# Minibinder substitutions against an AbrB/MazE/SpoVT family protein

The target is an AbrB/MazE/SpoVT family DNA-binding domain-containing protein from a Saprospiraceae bacterium.

Target sequence: MKLRTNKNSLRLRLSQKEVASFQQYGSIEECVNFSDQNSDCLRYSLIQADHEQISVTFINNHIRVYVPLAIASKWFADDQIGFDARILLKGEDYLYVLVEKDYQCLVDRPNEDESNNFPNPNAAKC

Starting binder: QEVHFFKKENAAPILIAIDGVPDKEAVKILKKRLEEVENDGEEANSEDGKSLIALLKFLIFFYSD

Here is the predicted structure of the unmutated complex.
Amino acid sequence: MKLRTNKNSLRLRLSQKEVASFQQYGSIEECVNFSDQNSDCLRYSLIQADHEQISVTFINNHIRVYVPLAIASKWFADDQIGFDARILLKGEDYLYVLVEKDYQCLVDRPNEDESNNFPNPNAAKC
Amino acid sequence: QEVHFFKKENAAPILIAIDGVPDKEAVKILKKRLEEVENDGEEANSEDGKSLIALLKFLIFFYSD
């Protein structure tokens, strides 16, 4: 699962196997290790929850993105690629969230394993 | 809270086109596509077109300085 951030935003990208795992188990998690100490880990998770809205917490080096069951169910459909939301913070500030399926690109990615990415619908054009 | 959903047929070409592209060039590609969608009255007023506009605006925000 790839995490990207720029400005006040979170962008999560899941492979085909990762979407299947998220659907089957209700959550998926990655860890960025900063040392050999198990506590020196930035964790980020996508979590299905019985919530009304998309929400995010950051507690104890753990980013948790909560996805309502209804939103997740719609996103699992084969014709869906992604969804976004803006999470209201204090005042007029937002956290922007994008969750998407990671499609195979025909452009050369020699240092990535793309075998588990979603098939490119425009494969002949890439 | 407003949630936008993106269909594969509409959004995948955009995401592929900007993949591995420098941020300034990605912004140019995204702005051109946004103008095309907004200037097509039927597309801009459809549910799929509204969601596509939302995605394009998010990505322009994401890749802009």
């Amino acid at each position: 699962m790839k995490l990207r951030t720029n400005k006040n935003s979170l962008r999560l990208r899941l492979s085909q196997k990762e979407v299947a795992s998220f659907q089957q188990y209700g959550s998926i998690e990655e860890c960025v290790n900063f040392s050999d100490q198990n506590s020196d880990c930035l964790r980020y998770s996508l979590i299905q929850a019985d919530h009304e809205q998309i929400s995010v917490t950051f507690i104890n080096n753990h980013i948790r993105v909560y996805v309502p069951l209804a939103i997740a169910s719609k996103w699992f459909a084969d014709d869906q690629i992604g969804f976004d939301a803006r999470i209201l913070l204090k005042g007029e500030d937002y956290l922007y969230v994008l969750v998407e399926k990671d499609y195979q690109c025909l452009v050369d990615r020699p240092n990535e394993d793309e075998s588990n990415n979603f098939p490119n619908p425009n494969a002949a054009k890439c | 809270q407003e949630v936008h959903f993106f269909k594969k047929e509409n959004a995948a070409p955009i995401l592929i086109a900007i993949d591995g592209v420098p941020d300034k060039e990605a912004v140019k590609i995204l702005k051109k596509r946004l103008e095309e969608v907004e200037n097509d009255g039927e597309e801009a007023n459809s549910e799929d077109g509204k969601s596509l506009i939302a995605l394009l605006k998010f990505l322009i925000f994401f890749y802009s300085d």

All structures and binding effects here come from computation, not measurement.

## 1. Phe6Ile, Lys7Trp, Phe58Ile

The starting binder is the first reference. Its strand residue Phe6 lies against target Gly82, Phe83, Asp84 and Leu98, Lys7 only grazes the target, and Phe58, in helix 4, covers target Tyr96, Val97 and Leu98. The variant is predicted to bind far less tightly than the reference.

Ile6 keeps the backbone pairing, Trp7 meets target Asp79 and Gln80, and Ile58 meets target Asp84 and Tyr96. Neither isoleucine reaches target Leu98, so lost nonpolar cover may contribute.

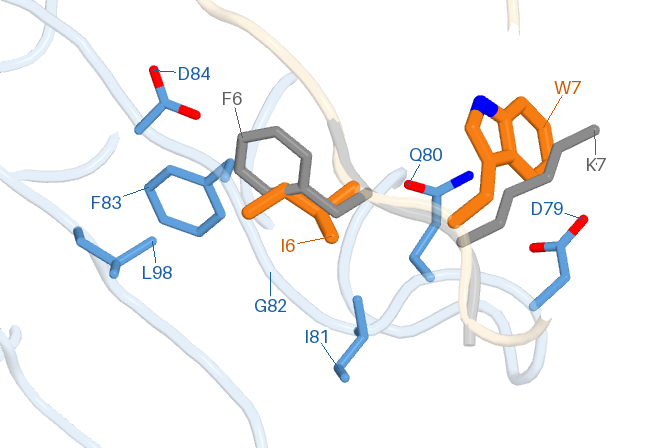
Phe6Ile and Lys7Trp by target Asp79 to Asp84 and Leu98, with old side chains gray, new ones orange and target residues blue. In every panel, a dashed line is a polar contact in that particular model; some don't hold up in repeat predictions, and the text doesn't count them.

## 2. Gln1Gly, Asp65Gln

Binder Gln1 rests against target Gln53, Ile54 and Ala85 and hydrogen-bonds to the Ile54 backbone, while Asp65 makes a backbone hydrogen bond to target Lys7. With these substitutions, the binder's modelled hold loosens.

Both new residues make only glancing contact, which probably leaves the chain ends less anchored.

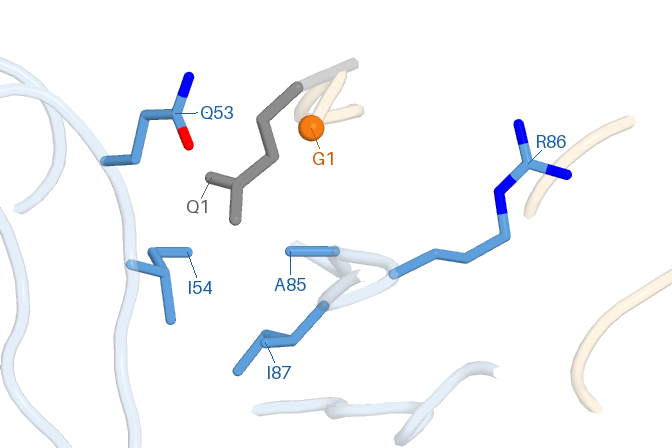
Gln1Gly near target Gln53, Ile54 and Ala85.

## 3. Lys8Glu, Phe62Tyr, Tyr63Phe

Binder Lys8 forms a salt bridge with target Asp78 and touches target Tyr103. Phe62 lies over target Arg4, Thr5, Asn6 and Arg11, and Tyr63 hydrogen-bonds to both arginines. When these substitutions are applied, predicted binding weakens.

Glu8 keeps only its backbone bond to target Asp79, Tyr62 shifts toward target Ser9, and Phe63, lacking a hydroxyl, loses the arginine bonds. Either polar loss could matter.

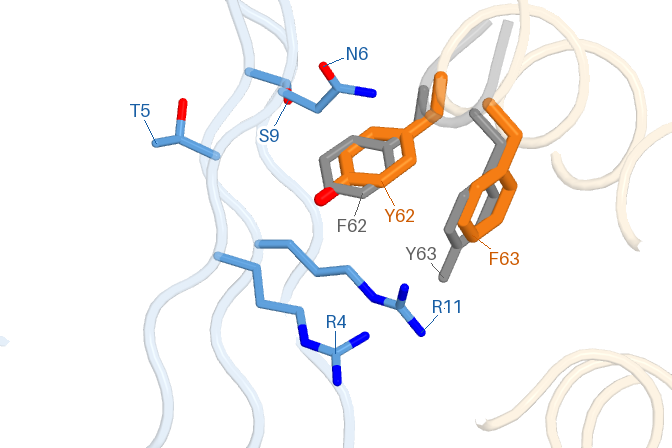
Phe62Tyr and Tyr63Phe beside target Arg4, Asn6, Ser9 and Arg11.

## 4. Lys8Asp, Ser64Phe

Binder Lys8 pairs with target Asp78, and Ser64 makes a backbone hydrogen bond to target Lys7. Per the model, these substitutions probably lower affinity sharply.

Phe64 keeps that bond but adds nothing. Asp8 gains a hydrogen bond to the target Ile81 backbone, yet brings negative charge to an acidic loop, a plausible penalty.

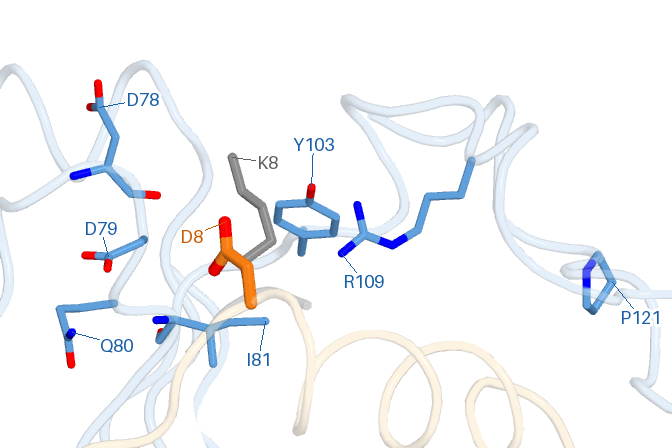
Lys8Asp beside target Asp78, Asp79, Ile81 and Tyr103.

## 5. His4Tyr, Phe58Tyr, Tyr63Phe

Binder His4 bonds to target Asp84 through both backbone and side chain. Phe58 covers target Tyr96 to Leu98, and Tyr63 bonds to target Arg4 and Arg11. In the prediction, these substitutions render the binder much less sticky.

The model cannot place this variant reliably, so its contacts offer no explanation.

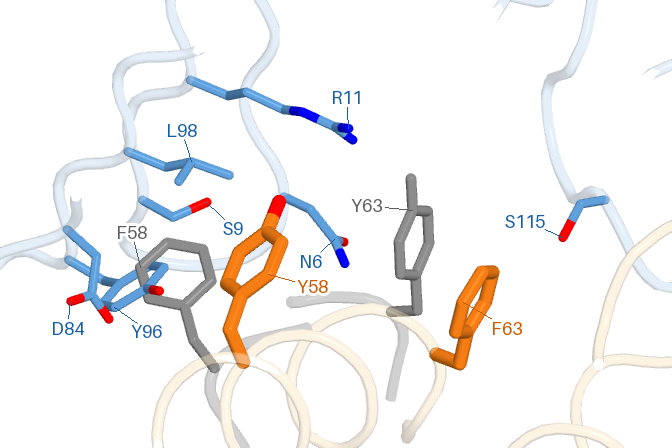
Phe58Tyr and Tyr63Phe with target Asn6, Arg11, Tyr96 and Leu98.

## 6. Lys8Met, Leu55Val

Binder Lys8 bridges to target Asp78, and Leu55, in helix 4, sits against target Leu98. Should the binder carry these substitutions, its affinity is expected to fall.

Met8 touches target Ile81, Tyr103 and Pro121 but has no charge, and the shorter Val55 misses target Leu98. The added contact apparently does not offset these losses.

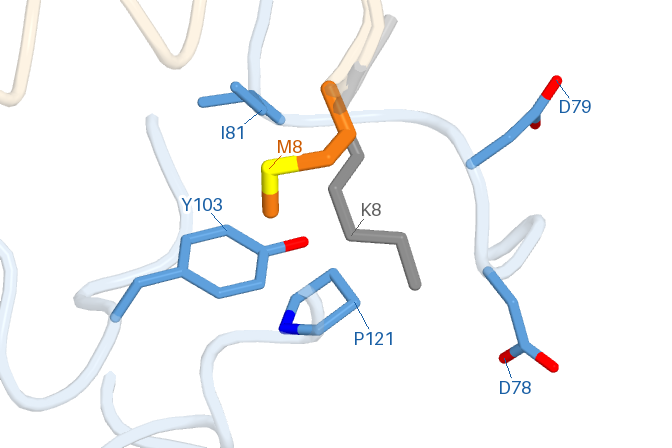
Lys8Met among target Asp78, Ile81, Tyr103 and Pro121.

## 7. Gln1Phe, Lys7Met, Phe58Tyr

Binder Gln1 bonds to the target Ile54 backbone, Lys7 skims target Asp79 to Ile81, and Phe58 covers target Tyr96 to Leu98. The computed complex is less tight than the reference's.

Phe1 contacts only target Gln53, and Met7 meets target Asp79. Tyr58 hydrogen-bonds to target Ser9 but leaves Val97 and Leu98. Binder Val3 also loses target Ile54, suggesting a looser N-terminus.

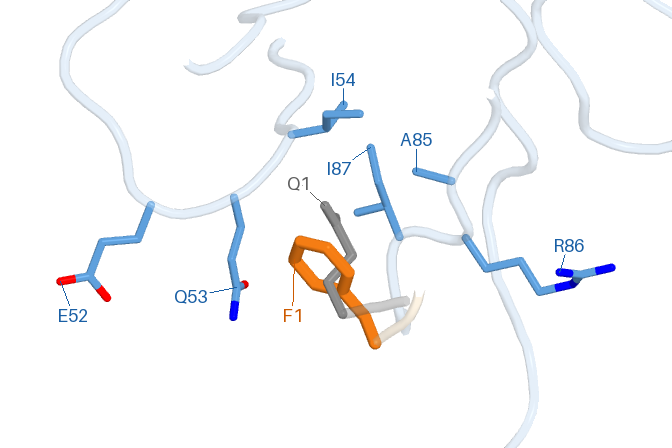
Gln1Phe near target Gln53, Ile54 and Ala85.

## 8. His4Phe, Lys8Trp, Phe58Asn

Binder His4 bonds to target Asp84, Lys8 to target Asp78, and Phe58 covers target Tyr96 to Leu98. With these substitutions, the predicted hold loosens greatly.

Trp8 spreads over target Ile81, Tyr103, Asn120 and Pro121, and Asn58 hydrogen-bonds to target Asp84 and Arg86. However, Phe4 and Trp8 give up the side-chain bonds to the aspartates, and binder Phe61 loses target Lys7. The cost cannot be assigned to one substitution.

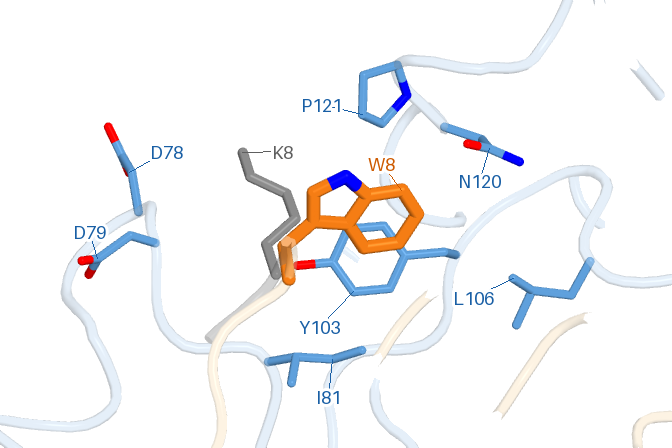
Lys8Trp among target Asp78, Ile81, Tyr103 and Pro121.

## 9. His4Phe, Lys7Glu, Phe61Ile

Binder His4 bonds to target Asp84, binder Lys7 lies near target Asp79, and Phe61 rests against target Lys7 and Tyr96. When these substitutions are applied, contact with the target should weaken, according to the model.

Phe4 and Ile61 keep their backbone bonds, but the histidine's side-chain bond and the ring contacts at 61 disappear. Glu7 probably adds repulsion from target Asp79.

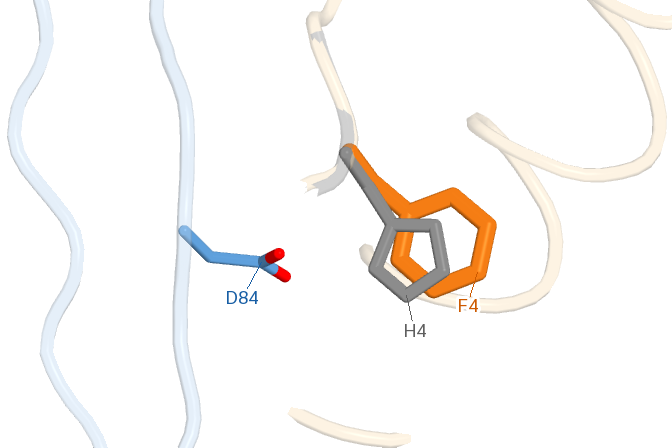
His4Phe beside target Asp84.

## 10. Phe58Asn, Phe61Trp

Both binder phenylalanines touch target Tyr96, with Phe58 also reaching target Val97 and Leu98, and Phe61 target Lys7. Per the model, the pair probably boosts affinity, and this design becomes the reference.

Asn58 hydrogen-bonds to target Asp84 and Arg86 while staying against Tyr96, and the larger Trp61 adds target Ser9. Binder Lys7, Asp19 and Asp23 gain salt bridges to target Asp79, Arg13 and Arg4, respectively. A small amide seems to suit the charged patch, although Asn58 also appears in design 8, so its benefit may depend on its partners.

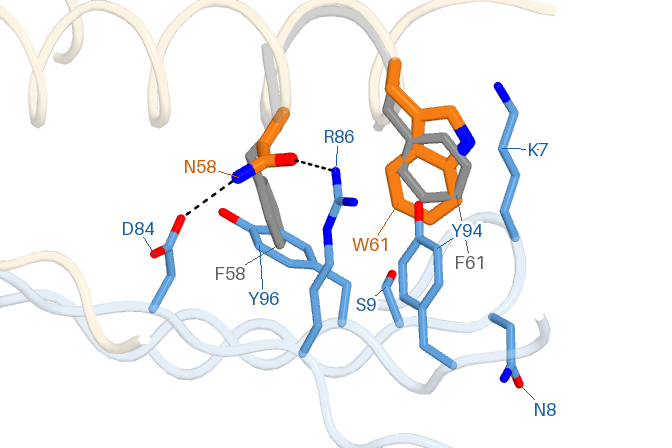
Phe58Asn and Phe61Trp with target Lys7, Ser9, Asp84, Arg86 and Tyr96.

## 11. Glu2Gln, Ala11Gly

Binder Glu2 only brushes target Asp84 to Arg86, and Ala11 likewise target Ile81. These substitutions render the modelled binder far less sticky.

No dependable pose emerges, so contacts cannot explain the result. Glycine may destabilize helix 1, where position 11 sits.

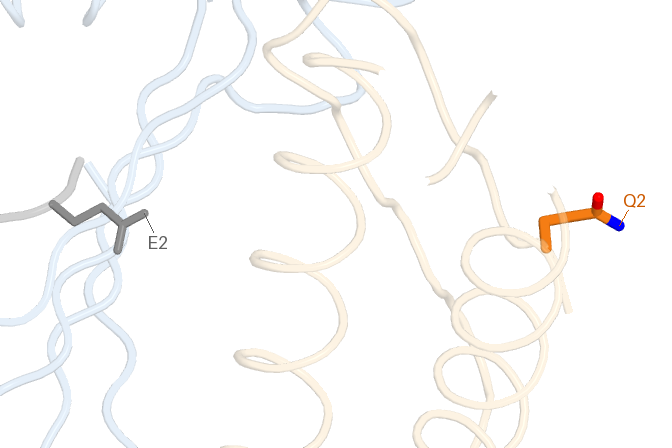
Glu2Gln, with the variant laid onto the reference's pose and no target residue close enough to draw.

## 12. Ile16Gln, Phe62Met, Asp65Asn

Binder Ile16, in helix 1, touches target Tyr103. Phe62 covers target Arg4 to Asn6 and Ser9, and Asp65 grazes target Lys7. Should the binder carry these substitutions, its predicted affinity rises, and all three enter the reference.

Met62 settles against target Ser9, Arg11 and Tyr96, while Gln16 and Asn65 make little contact. Binder Leu15 gains target Glu100, though binder Lys7 loses its salt bridge. Flexible methionine may fit this surface better than a rigid ring, but it is not tested alone.

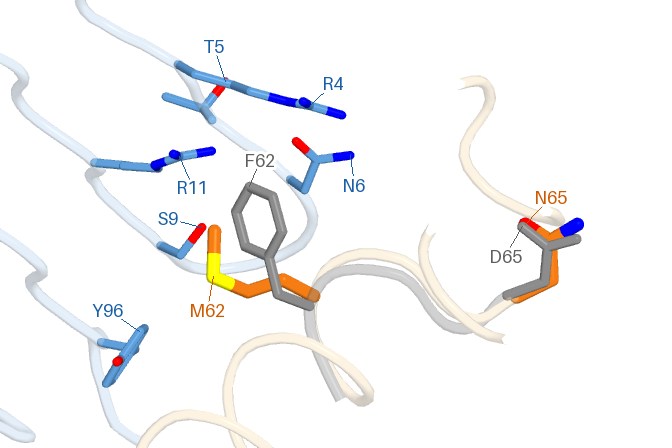
Phe62Met and Asp65Asn with target Arg4, Ser9, Arg11 and Tyr96.

## 13. Glu2Thr, Ile18Ala

Binder Glu2 skims target Asp84 to Arg86, and Ile18 has no lasting target contact. The variant is computed to bind more tightly than the reference and replaces it.

Neither new residue makes much contact. Instead, binder Leu15 gains backbone hydrogen bonds to target Arg11 and Arg13 and reaches target Leu98, while Lys8 loses its salt bridge and Phe6 leaves target Leu98. The smaller Ala18 may let helix 1 sit closer.

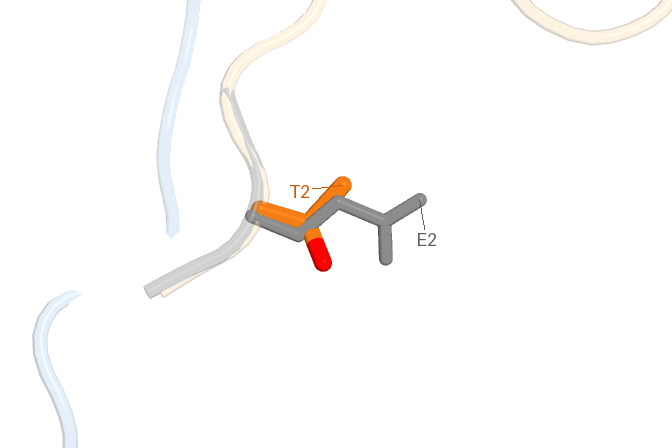
Glu2Thr, with no target residue close enough to draw.

## 14. Gln1Asn, Asn58Ser, Met62Phe

Binder Gln1 lies against target Gln53, Ile54 and Ala85, Asn58 bonds to target Arg86, and Met62 touches target Ser9, Arg11 and Tyr96. With these substitutions, the modelled hold loosens markedly.

Asn1 keeps only the hydrogen bond to target Ile54, Ser58 loses target Arg86, and Phe62 trades target Tyr96 for Arg4 and Asn6. Binder Leu15 loses its arginine bonds, suggesting that helix 1 shifts.

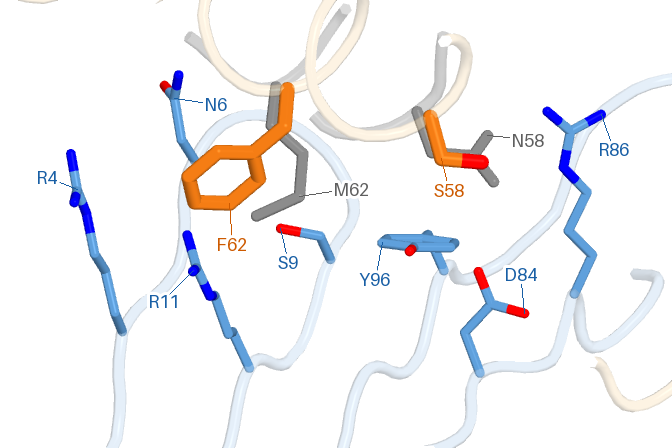
Met62Phe and Asn58Ser with target Asn6, Arg11, Arg86 and Tyr96.

## 15. Gln1Thr, Leu55Phe

Binder Gln1 bonds to target Ile54, and Leu55 touches target Leu98. When these substitutions are applied, predicted binding weakens substantially.

Thr1 makes only faint contact. Phe55 keeps target Leu98 and adds Asp84, but binder Phe6 loses that aspartate and Leu15 loses its arginine bonds. The ring may crowd its neighbors.

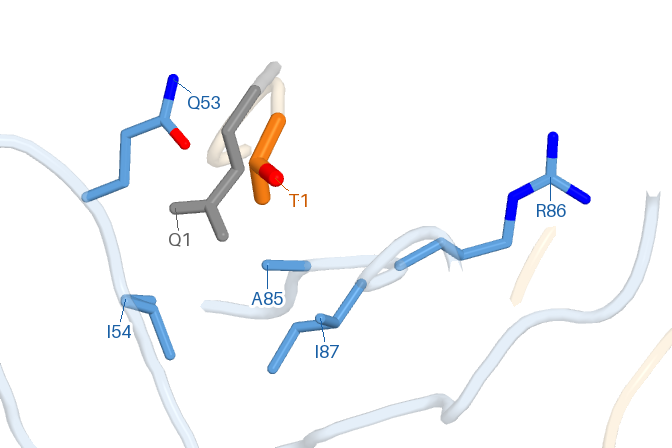
Gln1Thr near target Gln53, Ile54, Ala85 and Arg86.

## 16. Lys8Ile, Trp61Tyr

Binder Lys8 pairs its backbone with target Asp79 and touches target Tyr103, while Trp61 spans target Lys7, Asn8 and Tyr96. Per the model, these substitutions probably lower affinity.

Ile8 adds contact along target Asp79 to Ile81, but Tyr61 retains only target Lys7. The smaller ring may be unable to span this site.

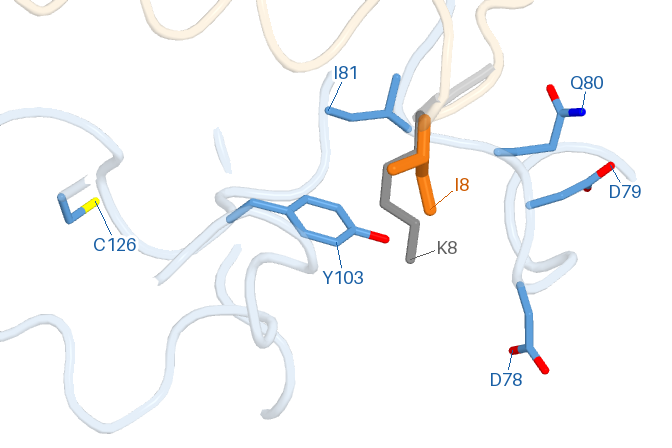
Lys8Ile beside target Asp79, Gln80, Ile81 and Tyr103.

## 17. Gln16Glu, Asn58Ile

Binder Gln16 brushes target Arg13 and Tyr103, and Asn58 bonds to target Arg86. The pair is predicted to render the binder much less sticky.

Glu16 meets target Gln104. Ile58 stays against target Tyr96, but its side chain cannot hydrogen-bond, and binder Leu15 and Leu55 both leave target Leu98. The missing polar anchor probably contributes.

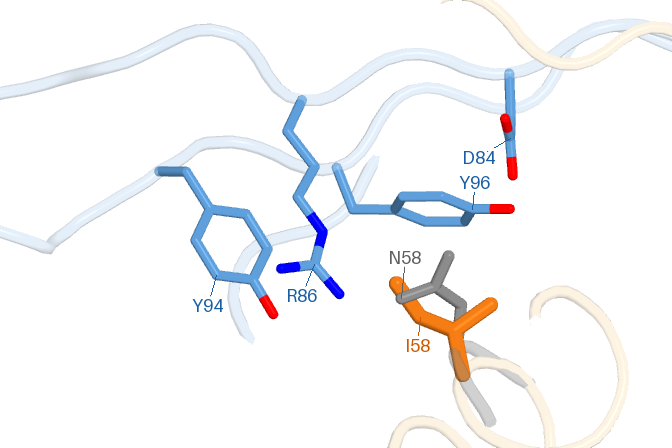
Asn58Ile with target Asp84, Arg86 and Tyr96.

## 18. Val3His, Ser64Asp

Binder Val3 nestles against target Ile54, Ile71 and Phe83, and Ser64 makes a backbone bond to target Lys7. Should the binder carry these substitutions, its affinity is expected to hold roughly steady, and the reference stays.

His3 keeps target Ile71 and gains Ala85 while losing the other two, and Asp64 preserves the backbone bond. Both positions appear somewhat tolerant.

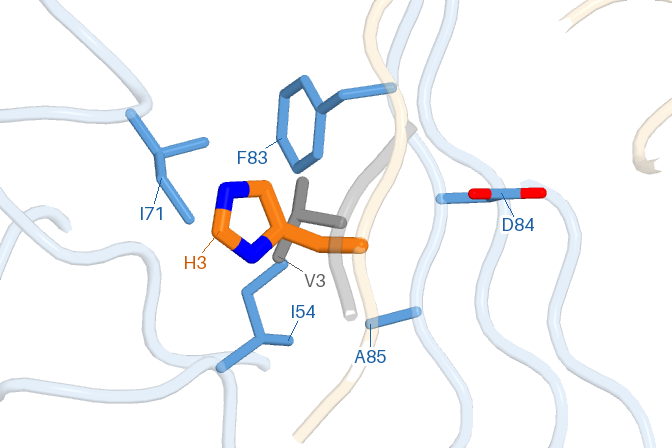
Val3His among target Ile54, Ile71, Phe83 and Ala85.

## 19. Phe5Tyr, Ala11Glu

Binder Phe5 sits against target Ile71, Lys74 and Phe83, and Ala11 grazes target Ile81. The modelled complex is far less tight than the reference's.

Tyr5 keeps the same neighbors and Glu11 finds no stable partner, while binder Leu15 loses target Arg11, Arg13 and Leu98. A hydroxyl in a largely nonpolar site or a displaced helix 1 could be responsible.

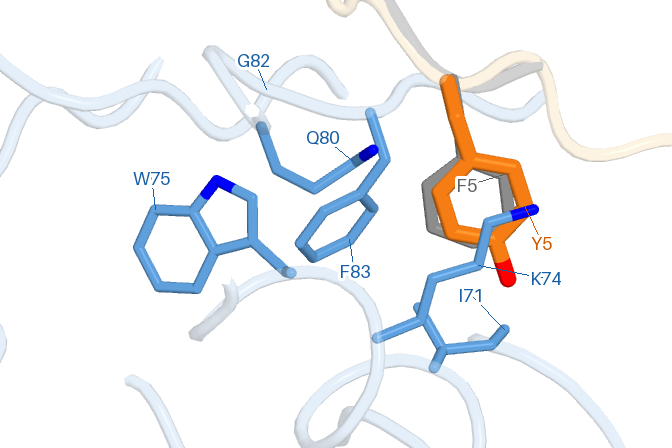
Phe5Tyr among target Ile71, Lys74 and Phe83.

## What the target wants from a binder

Design 13 is the best overall, with a confidently modelled interface and far stronger predicted binding than the start. It carries Glu2Thr, Ile16Gln, Ile18Ala, Phe58Asn, Phe61Trp, Phe62Met and Asp65Asn.

Final binder: QTVHFFKKENAAPILQAADGVPDKEAVKILKKRLEEVENDGEEANSEDGKSLIALLKNLIWMYSN

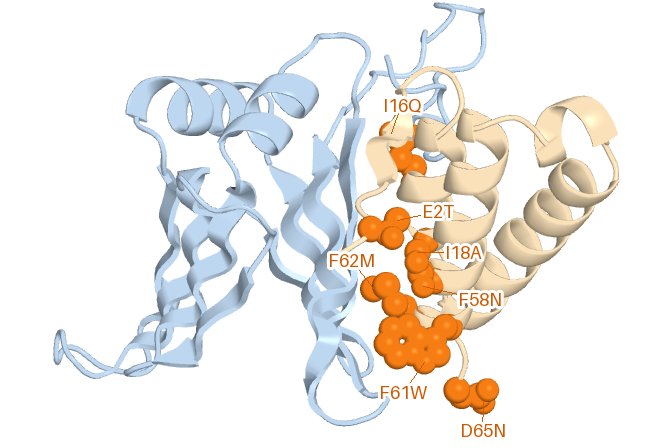
The final complex, with the target pale blue, the binder pale orange and side chains that differ from the start as orange spheres.

Every design combines substitutions, so preferences at single positions are inferences. The predictions favor a binder strand paired with target Ile81 to Asp84, with His4 bonding to target Asp84 and phenylalanines at 5 and 6 flanking target Phe83. They also favor Gln1 against target Ile54 and Lys8 beside the target's acidic loop.

In helix 1, they favor alanine at 11 and 18 and a Leu15 whose backbone reaches target Arg11 and Arg13. Binder Asp19 and Asp23 supply negative charge for target Arg13 and Arg4. In helix 4, they favor Leu55 on target Leu98, an amide at 58 for target Arg86, a broad tryptophan at 61 and flexible methionine at 62 around target Tyr96, and the Tyr63 hydroxyl for target Arg11.

The predictions disfavor acidic residues at binder positions 7 and 8, trading the polar side chains at 1, 4, 8 and 63 for nonpolar ones, and changes that pull Leu15 away from the target's arginines.